Biochemist: This site on a SCO0607 family lipoprotein from an unclassified Streptomyces mixes acids, bases and hydrophobic side chains, much of it on loops. How does a nanobody cover the greasy parts while satisfying the charges beside them?

The target, possibly one domain of the protein, is: MKDAICRGGEYPVMTVGGTGSACVSDGKPPPEGFTRYPDGKVPEHVDDSWDVYWRTHTLDDKGTIIDAPAPR

The starting nanobody is: DVQLVESGGGLVQPGGSLRLSCAASGRTSLIIYSGWFRQAPGKEREFVVAIDWDGSTEDAVSLEGRFTISRDNAKNTVYLQINSLRPEDTAVYYCASGLRFGLYLARRERYYDYWGQGTLVTVSS

Here is the predicted structure of the unmutated complex.
């Protein structure tokens, strides 16, 4: 069984320009430096296809999908 | 590229209290949540308590609220306050940091990306 990324009442957000992620309470906006995943590309469970996709991709500050920076 | 160093372990009497520190250095702005785990002799490492980027906390129910996590962002340091110490709390205590997901998954050690070396707490019997 794969773990859900966020618990009920939360939604996932991603780092702009990086590969970090967080869970945010419904009704609150993403914190500074984070944005919602694009529609149709939202990971739901750890290691699902979109979770894997976003390990190597990110968004720039205009919302364009780009390659993620290499891990340090 | 986050380094974590625990401190504050030692020998304490039953019923006493102790505060452990976890100083973070490096790319600390990437940290989404921090947690404490412990490993008693002969046992598997177990979750103690965690704190999320927004200050929300979650602790292991079996520890009955005796363990409290707090954070000082100016010092990049996370603390573990341990109260009403019992001999069964004897363990090596580890701090850890996660860069992805959130507090829901922070109970599981596999979702932490960086770990300290551990600090020993011994409660005399």
């Amino acid at each position: 069984m794969k773990d859900a990324i966020c618990r009920g009442g939360e939604y996932p957000v991603m780092t702009v320009g990086g590969t970090g992620s967080a869970c945010v309470s419904d009704g609150k906006p993403p914190p500074e430096g984070f944005t919602r995943y694009p529609d149709g590309k939202v990971p739901e469970h750890v290691d699902d296809s979109w979770d894997v996709y976003w390990r190597t991709h990110t968004l720039d500050d205009k919302g364009t999908i780009i390659d993620a920076p290499a891990p340090r | 590229d986050v380094q974590l160093v625990e401190s504050g372990g030692g020998l304490v009497q039953p019923g006493g209290s102790l505060r452990l520190s976890c100083a973070a250095s490096g790319r600390t702005s990437l940290i989404i949540y921090s947690g404490w785990f412990r490993q008693a002799p002969g046992k598997e490492r177990e979750f103690v308590v965690a704190i999320d980027w927004d200050g929300s906390t979650e602790d292991a129910v079996s520890l009955e609220g005796r363990f409290t996590i707090s954070r000082d962002n100016a010092k990049n340091t996370v603390y573990l306050q341990i109260n009403s110490l019992r001999p069964e709390d004897t363990a090596v205590y580890y701090c850890a940091s996660g860069l992805r997901f959130g507090l829901y998954l922070a109970r599981r050690e596999r979702y932490y990306d960086y770990w300290g070396q551990g600090t020993l707490v011994t409660v005399s019997s």

Structural biologist: Every structure and outcome here is a computed prediction, with no assay behind it. Numbering is sequential along each chain, not an antibody scheme, and residues are the nanobody's unless marked as the target's. Each variant is built on and compared with the incumbent, the best design so far.

Biochemist: Take p.Trp53Met, p.Phe101Tyr and p.Tyr104Ile. In CDR2, Trp53 touches target Pro31. In CDR3, Phe101 lies against target Ile5, Val46 and Asp51, its backbone hydrogen-bonded to target Ser21, while Tyr104 covers target Ala4 and Arg7.

Structural biologist: Predicted affinity is much higher, making this the incumbent. Tyr101 keeps those contacts and adds hydrogen bonds to target Asp51 and Arg55. Met53 meets target Phe34, Ile104 meets target Cys6 and Arg7, and Arg100 bonds to target Thr19's backbone. A hydroxyl plausibly suits the pocket's charged rim, but the mutations share the credit.

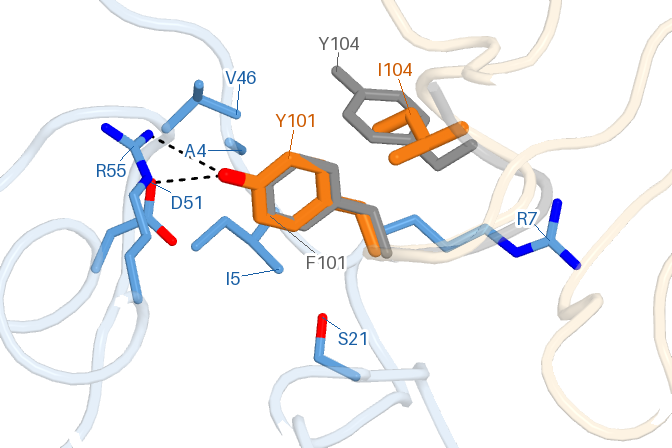
Positions of p.Phe101Tyr and p.Tyr104Ile near target Ile5, Arg7 and Asp51, with old side chains gray, new ones orange and target residues blue. Dashes in these pictures mark polar contacts in a single prediction; only those that persist from model to model count as bonds in the text.

Biochemist: What about p.Leu103Lys with p.Asp113Ile, both in CDR3? Leu103 grazes target Arg7, and Asp113 has no lasting contact.

Structural biologist: The pair is predicted to be strongly deleterious, and no reliable binding mode emerges. Lysine may repel target Arg7, though losing Asp113 could also matter.

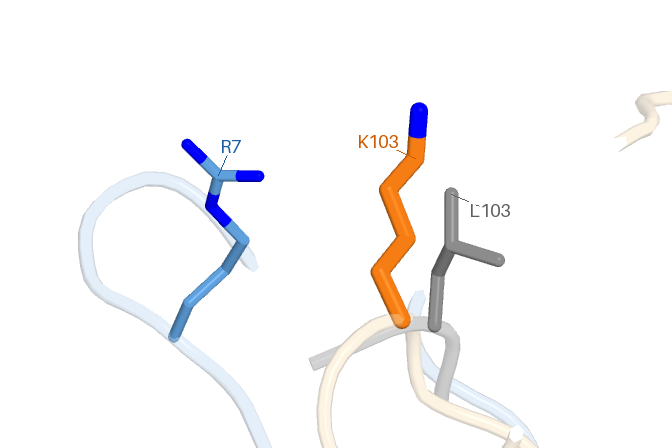
The p.Leu103Lys mutation with target Arg7.

Biochemist: And p.Glu58Asp, p.Tyr101Trp and p.Leu103Ile? Glu58, in CDR2, forms a salt bridge with target Arg7, which Leu103 brushes; Tyr101 occupies its pocket.

Structural biologist: They are expected to hurt badly, leaving the nanobody's placement uncertain. Tryptophan may be too bulky, or the shorter aspartate may miss the arginine.

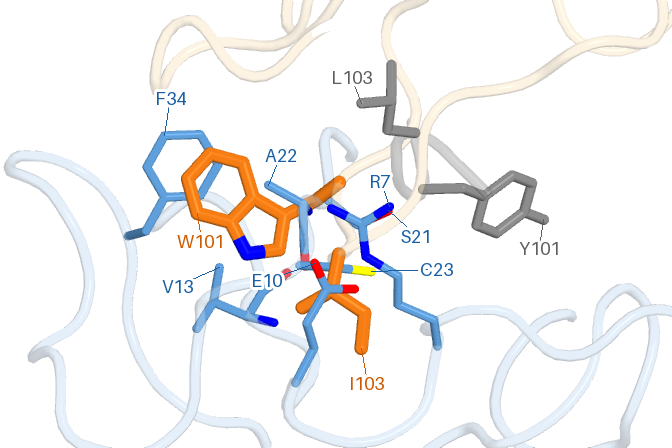
The p.Tyr101Trp and p.Leu103Ile mutations, overlaid on the incumbent's pose, with target Arg7, Ser21 and Phe34.

Biochemist: How do p.Ser56Gly and p.Arg108Lys fare? Ser56, in CDR2, has no regular partner; Arg108, in CDR3, pairs with target Asp3.

Structural biologist: They are predicted to be neutral, so the incumbent stays. Gly56 remains out of contact and Lys108 keeps the salt bridge, suggesting that either positive side chain serves.

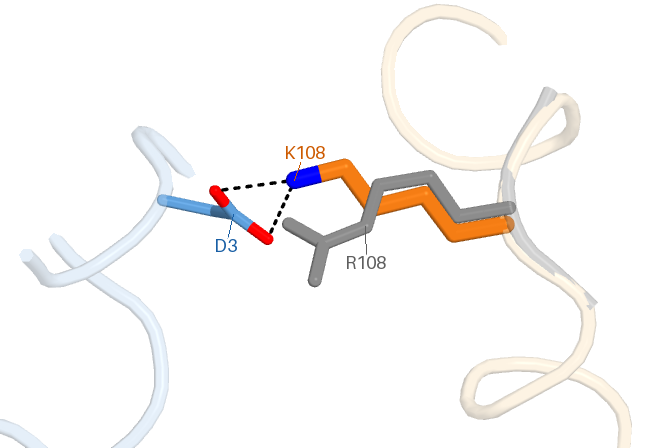
The p.Arg108Lys mutation with target Asp3.

Biochemist: Consider p.Leu99Phe and p.Tyr101Pro. Leu99, in CDR3, skims target Gly20 and Ser21, and Tyr101's backbone bonds to that serine.

Structural biologist: Predicted affinity is far lower, with no dependable arrangement of the complex. Proline lacks both the aromatic ring and a backbone NH, so it probably disrupts that anchorage; Phe99 might add crowding.

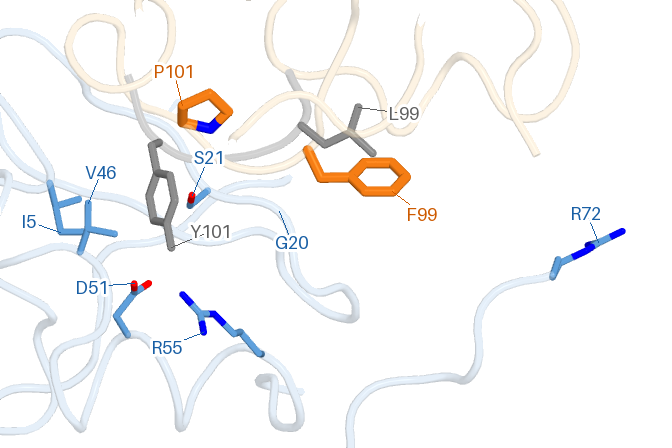
The p.Tyr101Pro and p.Leu99Phe mutations with target Ile5, Gly20 and Ser21.

Biochemist: What of p.Tyr101Lys with p.Asp113Glu? Tyr101 reaches target Asp51 and Arg55, whereas Asp113 has no steady partner.

Structural biologist: That is predicted to destabilize the complex severely, and its geometry is unresolved. Lysine could complement the aspartate, but would likely face the arginine and replace the ring poorly.

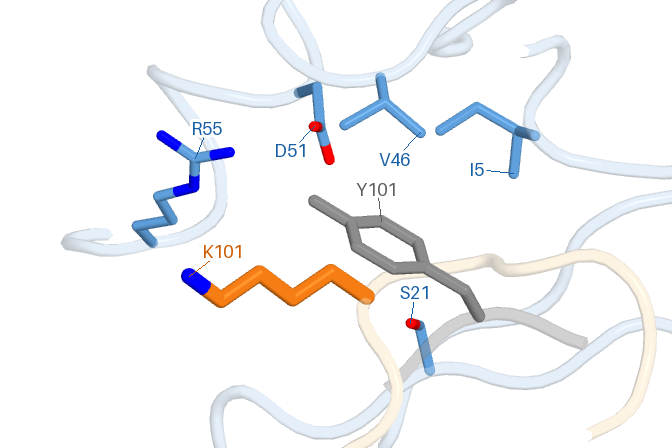
The p.Tyr101Lys mutation with target Ile5, Asp51 and Arg55.

Biochemist: Then p.Tyr101Glu with p.Tyr114Arg? Tyr101's ring rests on target Ile5 and Val46; Tyr114, in CDR3, makes no persistent contact.

Structural biologist: Expect this to hurt greatly; the prediction offers no trustworthy docking. A carboxylate beside hydrophobic residues and target Asp51 is probably costly, though Arg114 may contribute.

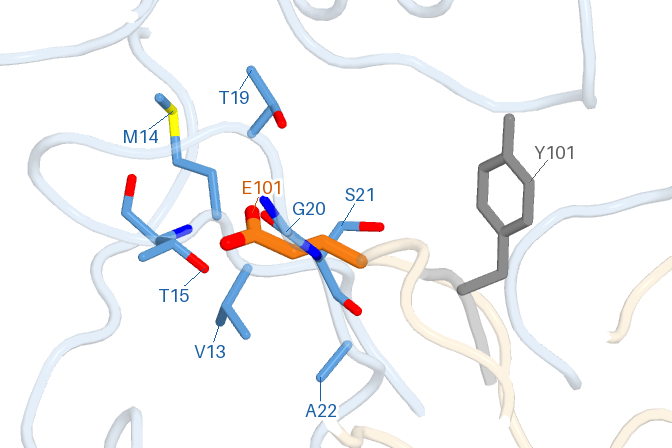
The p.Tyr101Glu mutation, overlaid on the incumbent's pose, with target Thr19, Gly20 and Ser21.

Biochemist: How about p.Tyr101Phe with p.Arg108Lys? Tyr101 hydrogen-bonds to target Asp51 and Arg55, and Arg108 bridges to target Asp3.

Structural biologist: Predicted affinity is lower. Phe101 keeps its backbone bonds but loses those side-chain bonds and its contact with target Val46. Lys108 retains the salt bridge and was tolerated earlier, which points toward the missing hydroxyl.

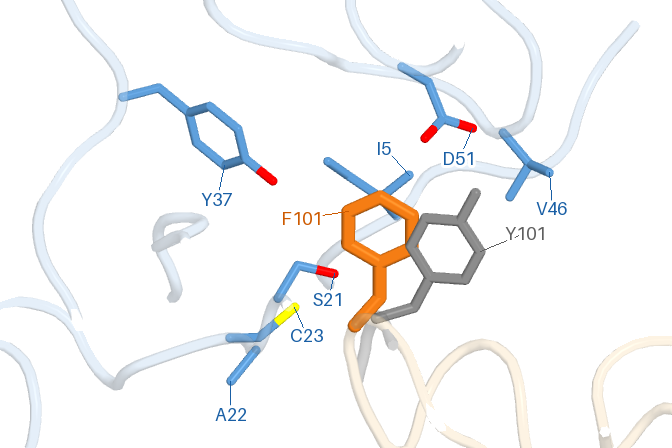
The p.Tyr101Phe mutation with target Ile5, Val46 and Asp51.

Biochemist: Next, p.Met53Arg and p.Tyr101Gln. Met53 leans on target Phe34, and Tyr101 spans target Ile5 to Asp51.

Structural biologist: Both together are predicted to be highly deleterious, without a credible bound orientation. Glutamine can hydrogen-bond but lacks the ring, and arginine brings charge to a nonpolar patch; either could be responsible.

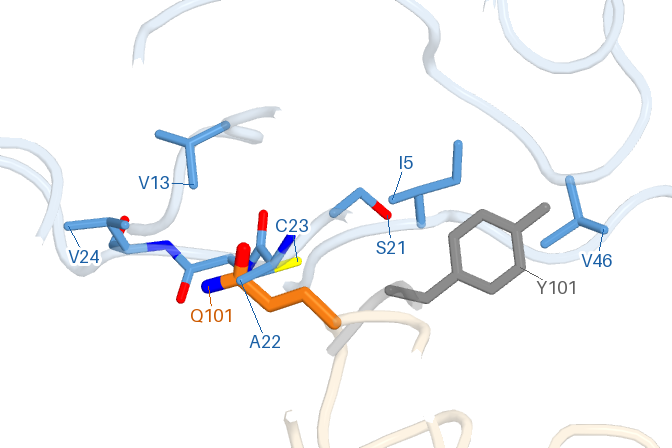
The p.Tyr101Gln mutation, overlaid on the incumbent's pose, with target Ile5, Ser21 and Val46.

Biochemist: Neither Ser56 nor Asp113 holds on to the target. What do p.Ser56Ile and p.Asp113Gly do?

Structural biologist: They are expected to hurt. Neither new residue makes a steady contact, yet the nanobody shifts, parting Met53 from target Phe34 and Tyr101 from target Arg55. An indirect effect on loop shape is possible.

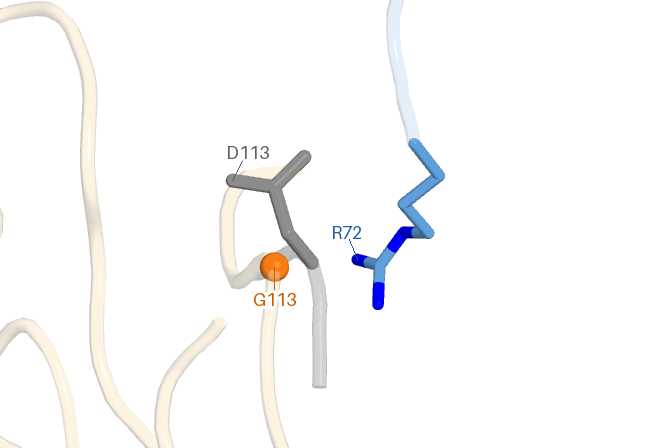
The p.Asp113Gly mutation with target Arg72.

Biochemist: Within CDR3, take p.Ile104Ser, p.Leu105Asn and p.Tyr111Phe. Ile104 touches target Cys6 and Arg7, Leu105 touches target Asp3, and Tyr111 hydrogen-bonds to that aspartate while contacting target Val46.

Structural biologist: These are predicted to destabilize the complex. Ser104 retains only target Arg7, and Phe111 only target Val46. Asn105 bonds to target Ala4's backbone, apparently too little to offset the lost packing and hydroxyl.

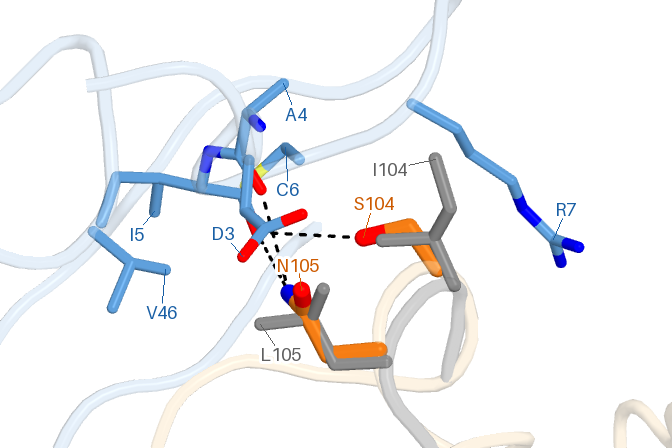
The p.Ile104Ser and p.Leu105Asn mutations with target Asp3, Ala4, Cys6 and Arg7.

Biochemist: And p.Arg100Tyr with p.Tyr101Met? Beside the pocket-bound Tyr101, Arg100 bonds to target Thr19's backbone and pairs with target Asp51, though near target Arg55.

Structural biologist: Predicted affinity is much lower, and the nanobody cannot be placed reliably. Removing both the charge and the neighboring tyrosine probably leaves target Asp51 poorly served.

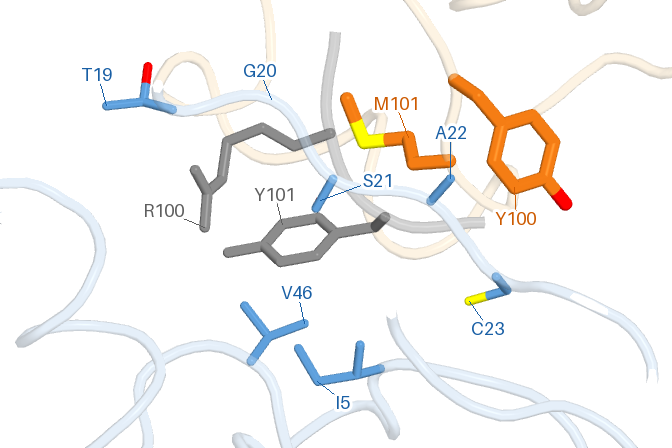
The p.Tyr101Met and p.Arg100Tyr mutations with target Ile5, Thr19 and Ser21.

Biochemist: What about p.Ile32Ser with p.Gly102Asn? Ile32, in CDR1, sits against target Ala22 and Phe34; Gly102, in CDR3, just reaches target Ile5 and Cys23.

Structural biologist: The variant is predicted to be very deleterious, with no well-defined complex. There may be no room for a side chain at 102, although this pair cannot separate the causes.

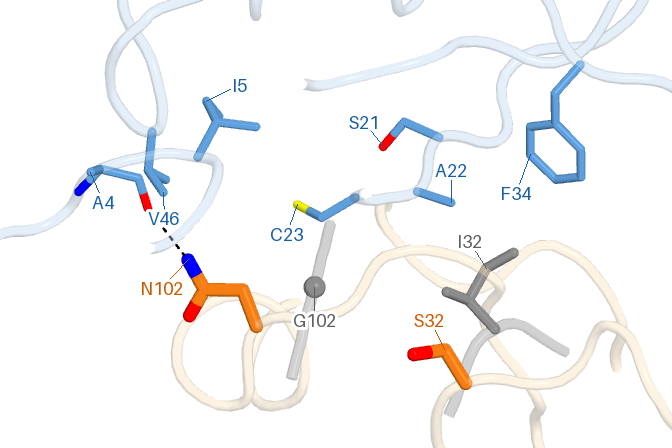
The p.Gly102Asn and p.Ile32Ser mutations with target Ile5, Ala22, Cys23 and Phe34.

Biochemist: And p.Leu30Gly with p.Ile32Ser, both in CDR1? Leu30 has no consistent contact, while Ile32 meets target Ala22 and Phe34.

Structural biologist: They are expected to help greatly, and this becomes the incumbent. Ser32 keeps target Ala22, and Gly30 brushes target Phe34. Met53 adds target Pro31, and Asp54 bonds to target Ser25's backbone. Smaller CDR1 residues may let CDR2 settle closer, even though Arg100 loses its salt bridge and Tyr101 its bond to target Arg55. Ser32's presence here also casts suspicion on Asn102 in the previous variant.

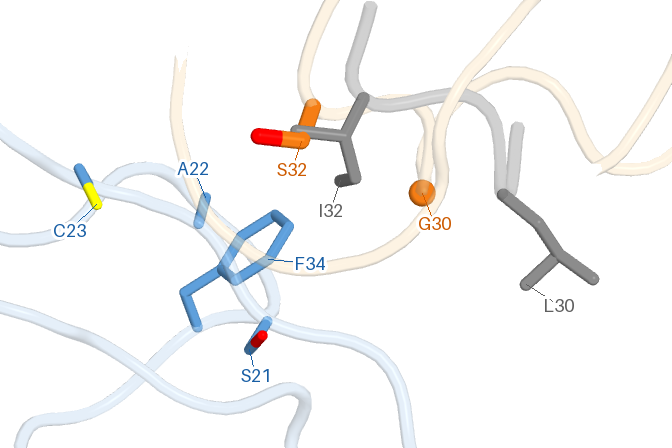
The p.Ile32Ser and p.Leu30Gly mutations with target Ala22 and Phe34.

Biochemist: Now p.Asp52Gln, p.Leu99Glu and p.Arg108Lys. Asp52, in CDR2, lies near the like-charged target Glu10, Leu99's backbone bonds to target Ser21, and Arg108 pairs with target Asp3.

Structural biologist: Predicted affinity is far lower. Yet Gln52 hydrogen-bonds to target Glu10, Glu99 adds a salt bridge with target Arg72, Lys108 keeps its own, and Tyr101 regains target Arg55. Asp54 now approaches target Glu10, but the contacts hardly explain so large a drop.

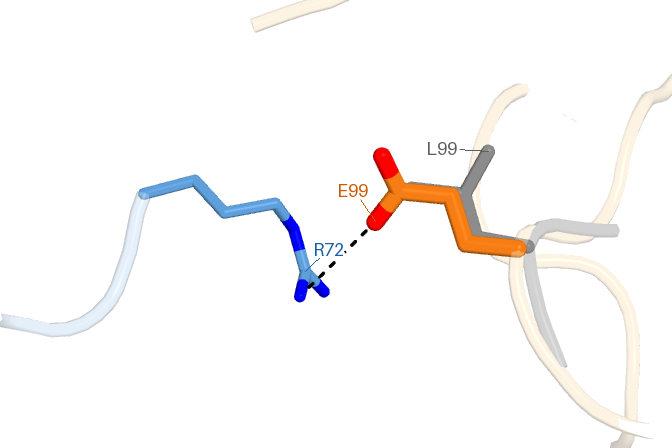
The p.Leu99Glu mutation with target Arg72.

Biochemist: How about p.Arg27Val and p.Leu105Ser? Arg27, in CDR1, is near target Arg72, another positive charge; Leu105 rests against target Asp3.

Structural biologist: They are predicted to destabilize the complex substantially. Neither replacement keeps a steady contact, and Gly102 loses a backbone hydrogen bond to target Ile5. Perhaps leucine braces CDR3, outweighing any relief from repulsion.

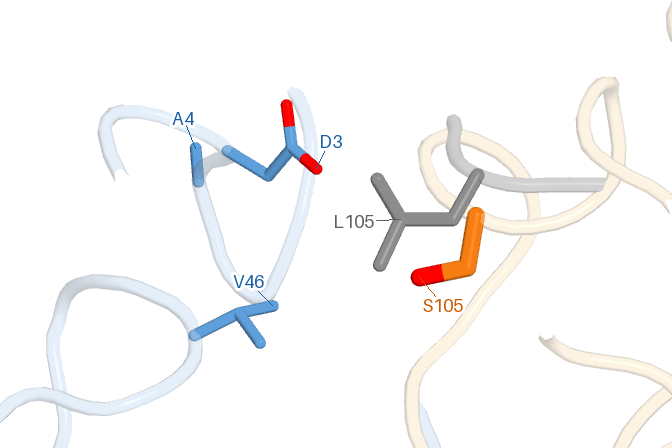
The p.Leu105Ser mutation with target Asp3, Ala4 and Val46.

Biochemist: Consider p.Asp54Arg, p.Leu99Lys and p.Tyr101His. Asp54 bonds to target Ser25 and pairs with target Lys28; Leu99 and Tyr101 both grip target Ser21 through their backbones.

Structural biologist: This is expected to hurt severely, and no convincing binding geometry appears. Arg54 may repel target Lys28, Lys99 may repel target Arg72, and histidine lacks tyrosine's reach.

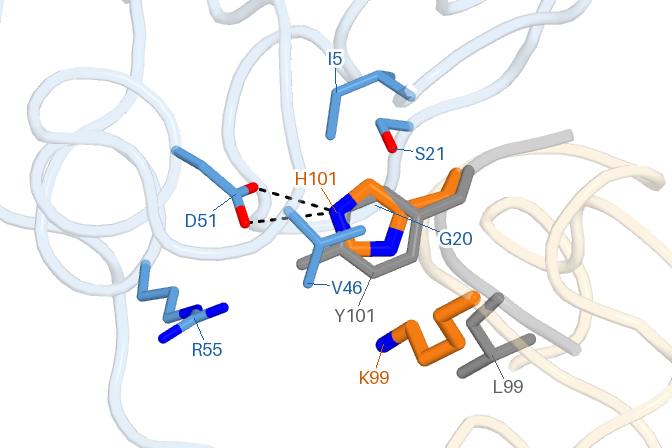
The p.Tyr101His and p.Leu99Lys mutations with target Ser21, Asp51 and Arg55.

Biochemist: What of p.Gly30Val, p.Asp54Tyr and p.Ser56Asp? Gly30 skims target Phe34, Asp54 engages target Ser25 and Lys28, and Ser56 now grazes target Arg7.

Structural biologist: Predicted affinity is essentially unchanged, so the incumbent remains. Val30 touches target Thr15, Tyr54 lies against target Val24 and Lys28, and Asp56 pairs with target Arg7. These gains may balance Asp54's lost polar bonds.

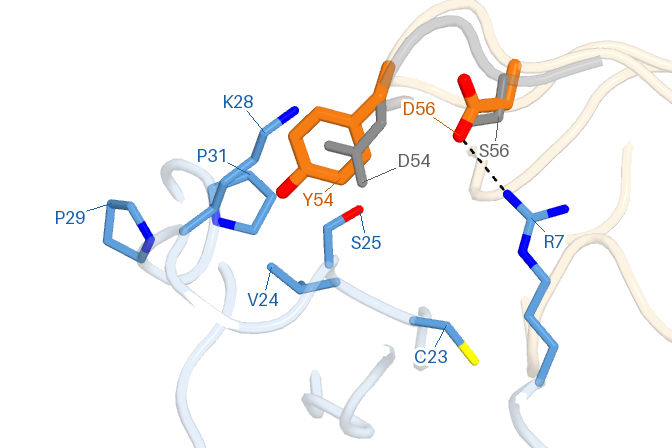
The p.Asp54Tyr and p.Ser56Asp mutations with target Arg7, Val24 and Lys28.

Biochemist: And p.Tyr101Phe with p.Leu105Gly? Tyr101 hydrogen-bonds to target Asp51, and Leu105 contacts target Asp3.

Structural biologist: The combination is predicted to be strongly deleterious, with the bound position uncertain. Phe101 docked earlier with Leu105 present, so glycine may compound the hydroxyl's loss by loosening the loop.

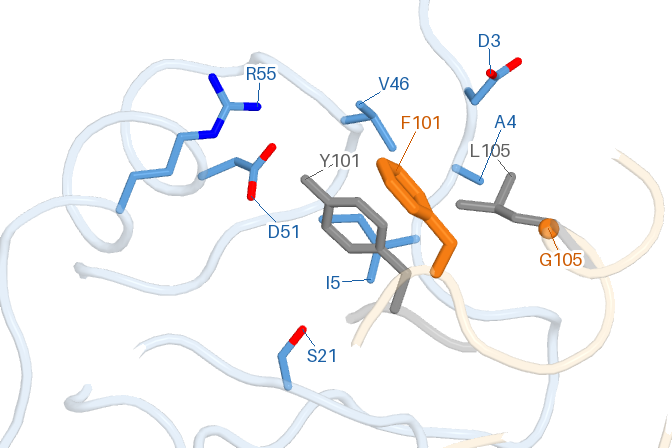
The p.Tyr101Phe and p.Leu105Gly mutations, overlaid on the incumbent's pose, with target Asp3, Ile5 and Asp51.

Biochemist: Which design comes out best?

Structural biologist: The one carrying p.Leu30Gly, p.Ile32Ser, p.Trp53Met, p.Phe101Tyr and p.Tyr104Ile. Its interface is confidently modelled, and its predicted affinity is much higher than the starting nanobody's.

Its sequence is: DVQLVESGGGLVQPGGSLRLSCAASGRTSGISYSGWFRQAPGKEREFVVAIDMDGSTEDAVSLEGRFTISRDNAKNTVYLQINSLRPEDTAVYYCASGLRYGLILARRERYYDYWGQGTLVTVSS

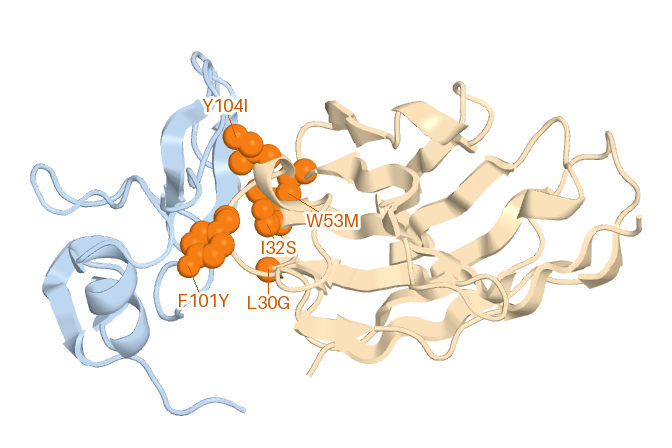
The final complex, with the target pale blue, the nanobody pale orange and side chains differing from the start as orange spheres.

Biochemist: So what does this target want from a binder?

Structural biologist: The predictions favor a CDR3 that bonds backbone to backbone with the target: Leu99 and Tyr101 to target Ser21, and Gly102 to target Ile5. Tyrosine at 101 has the best support, its ring against target Ile5 and Val46 and its hydroxyl reaching target Asp51. They also favor hydrophobic side chains at 104 and 105, and positive charges at 108 and 110 plus Tyr111 around target Asp3. A small Ser32 goes with Met53 covering target Pro31 and Phe34, while positions 30, 54 and 56 allow some exchange.

They disfavor replacing Tyr101, enlarging Gly102, shrinking Leu105 or putting positive charge beside the target's basic residues, although these mutations always came with others. Extra salt bridges alone do not ensure higher predicted affinity, and residues out of contact, such as Asp113, are not necessarily free to change.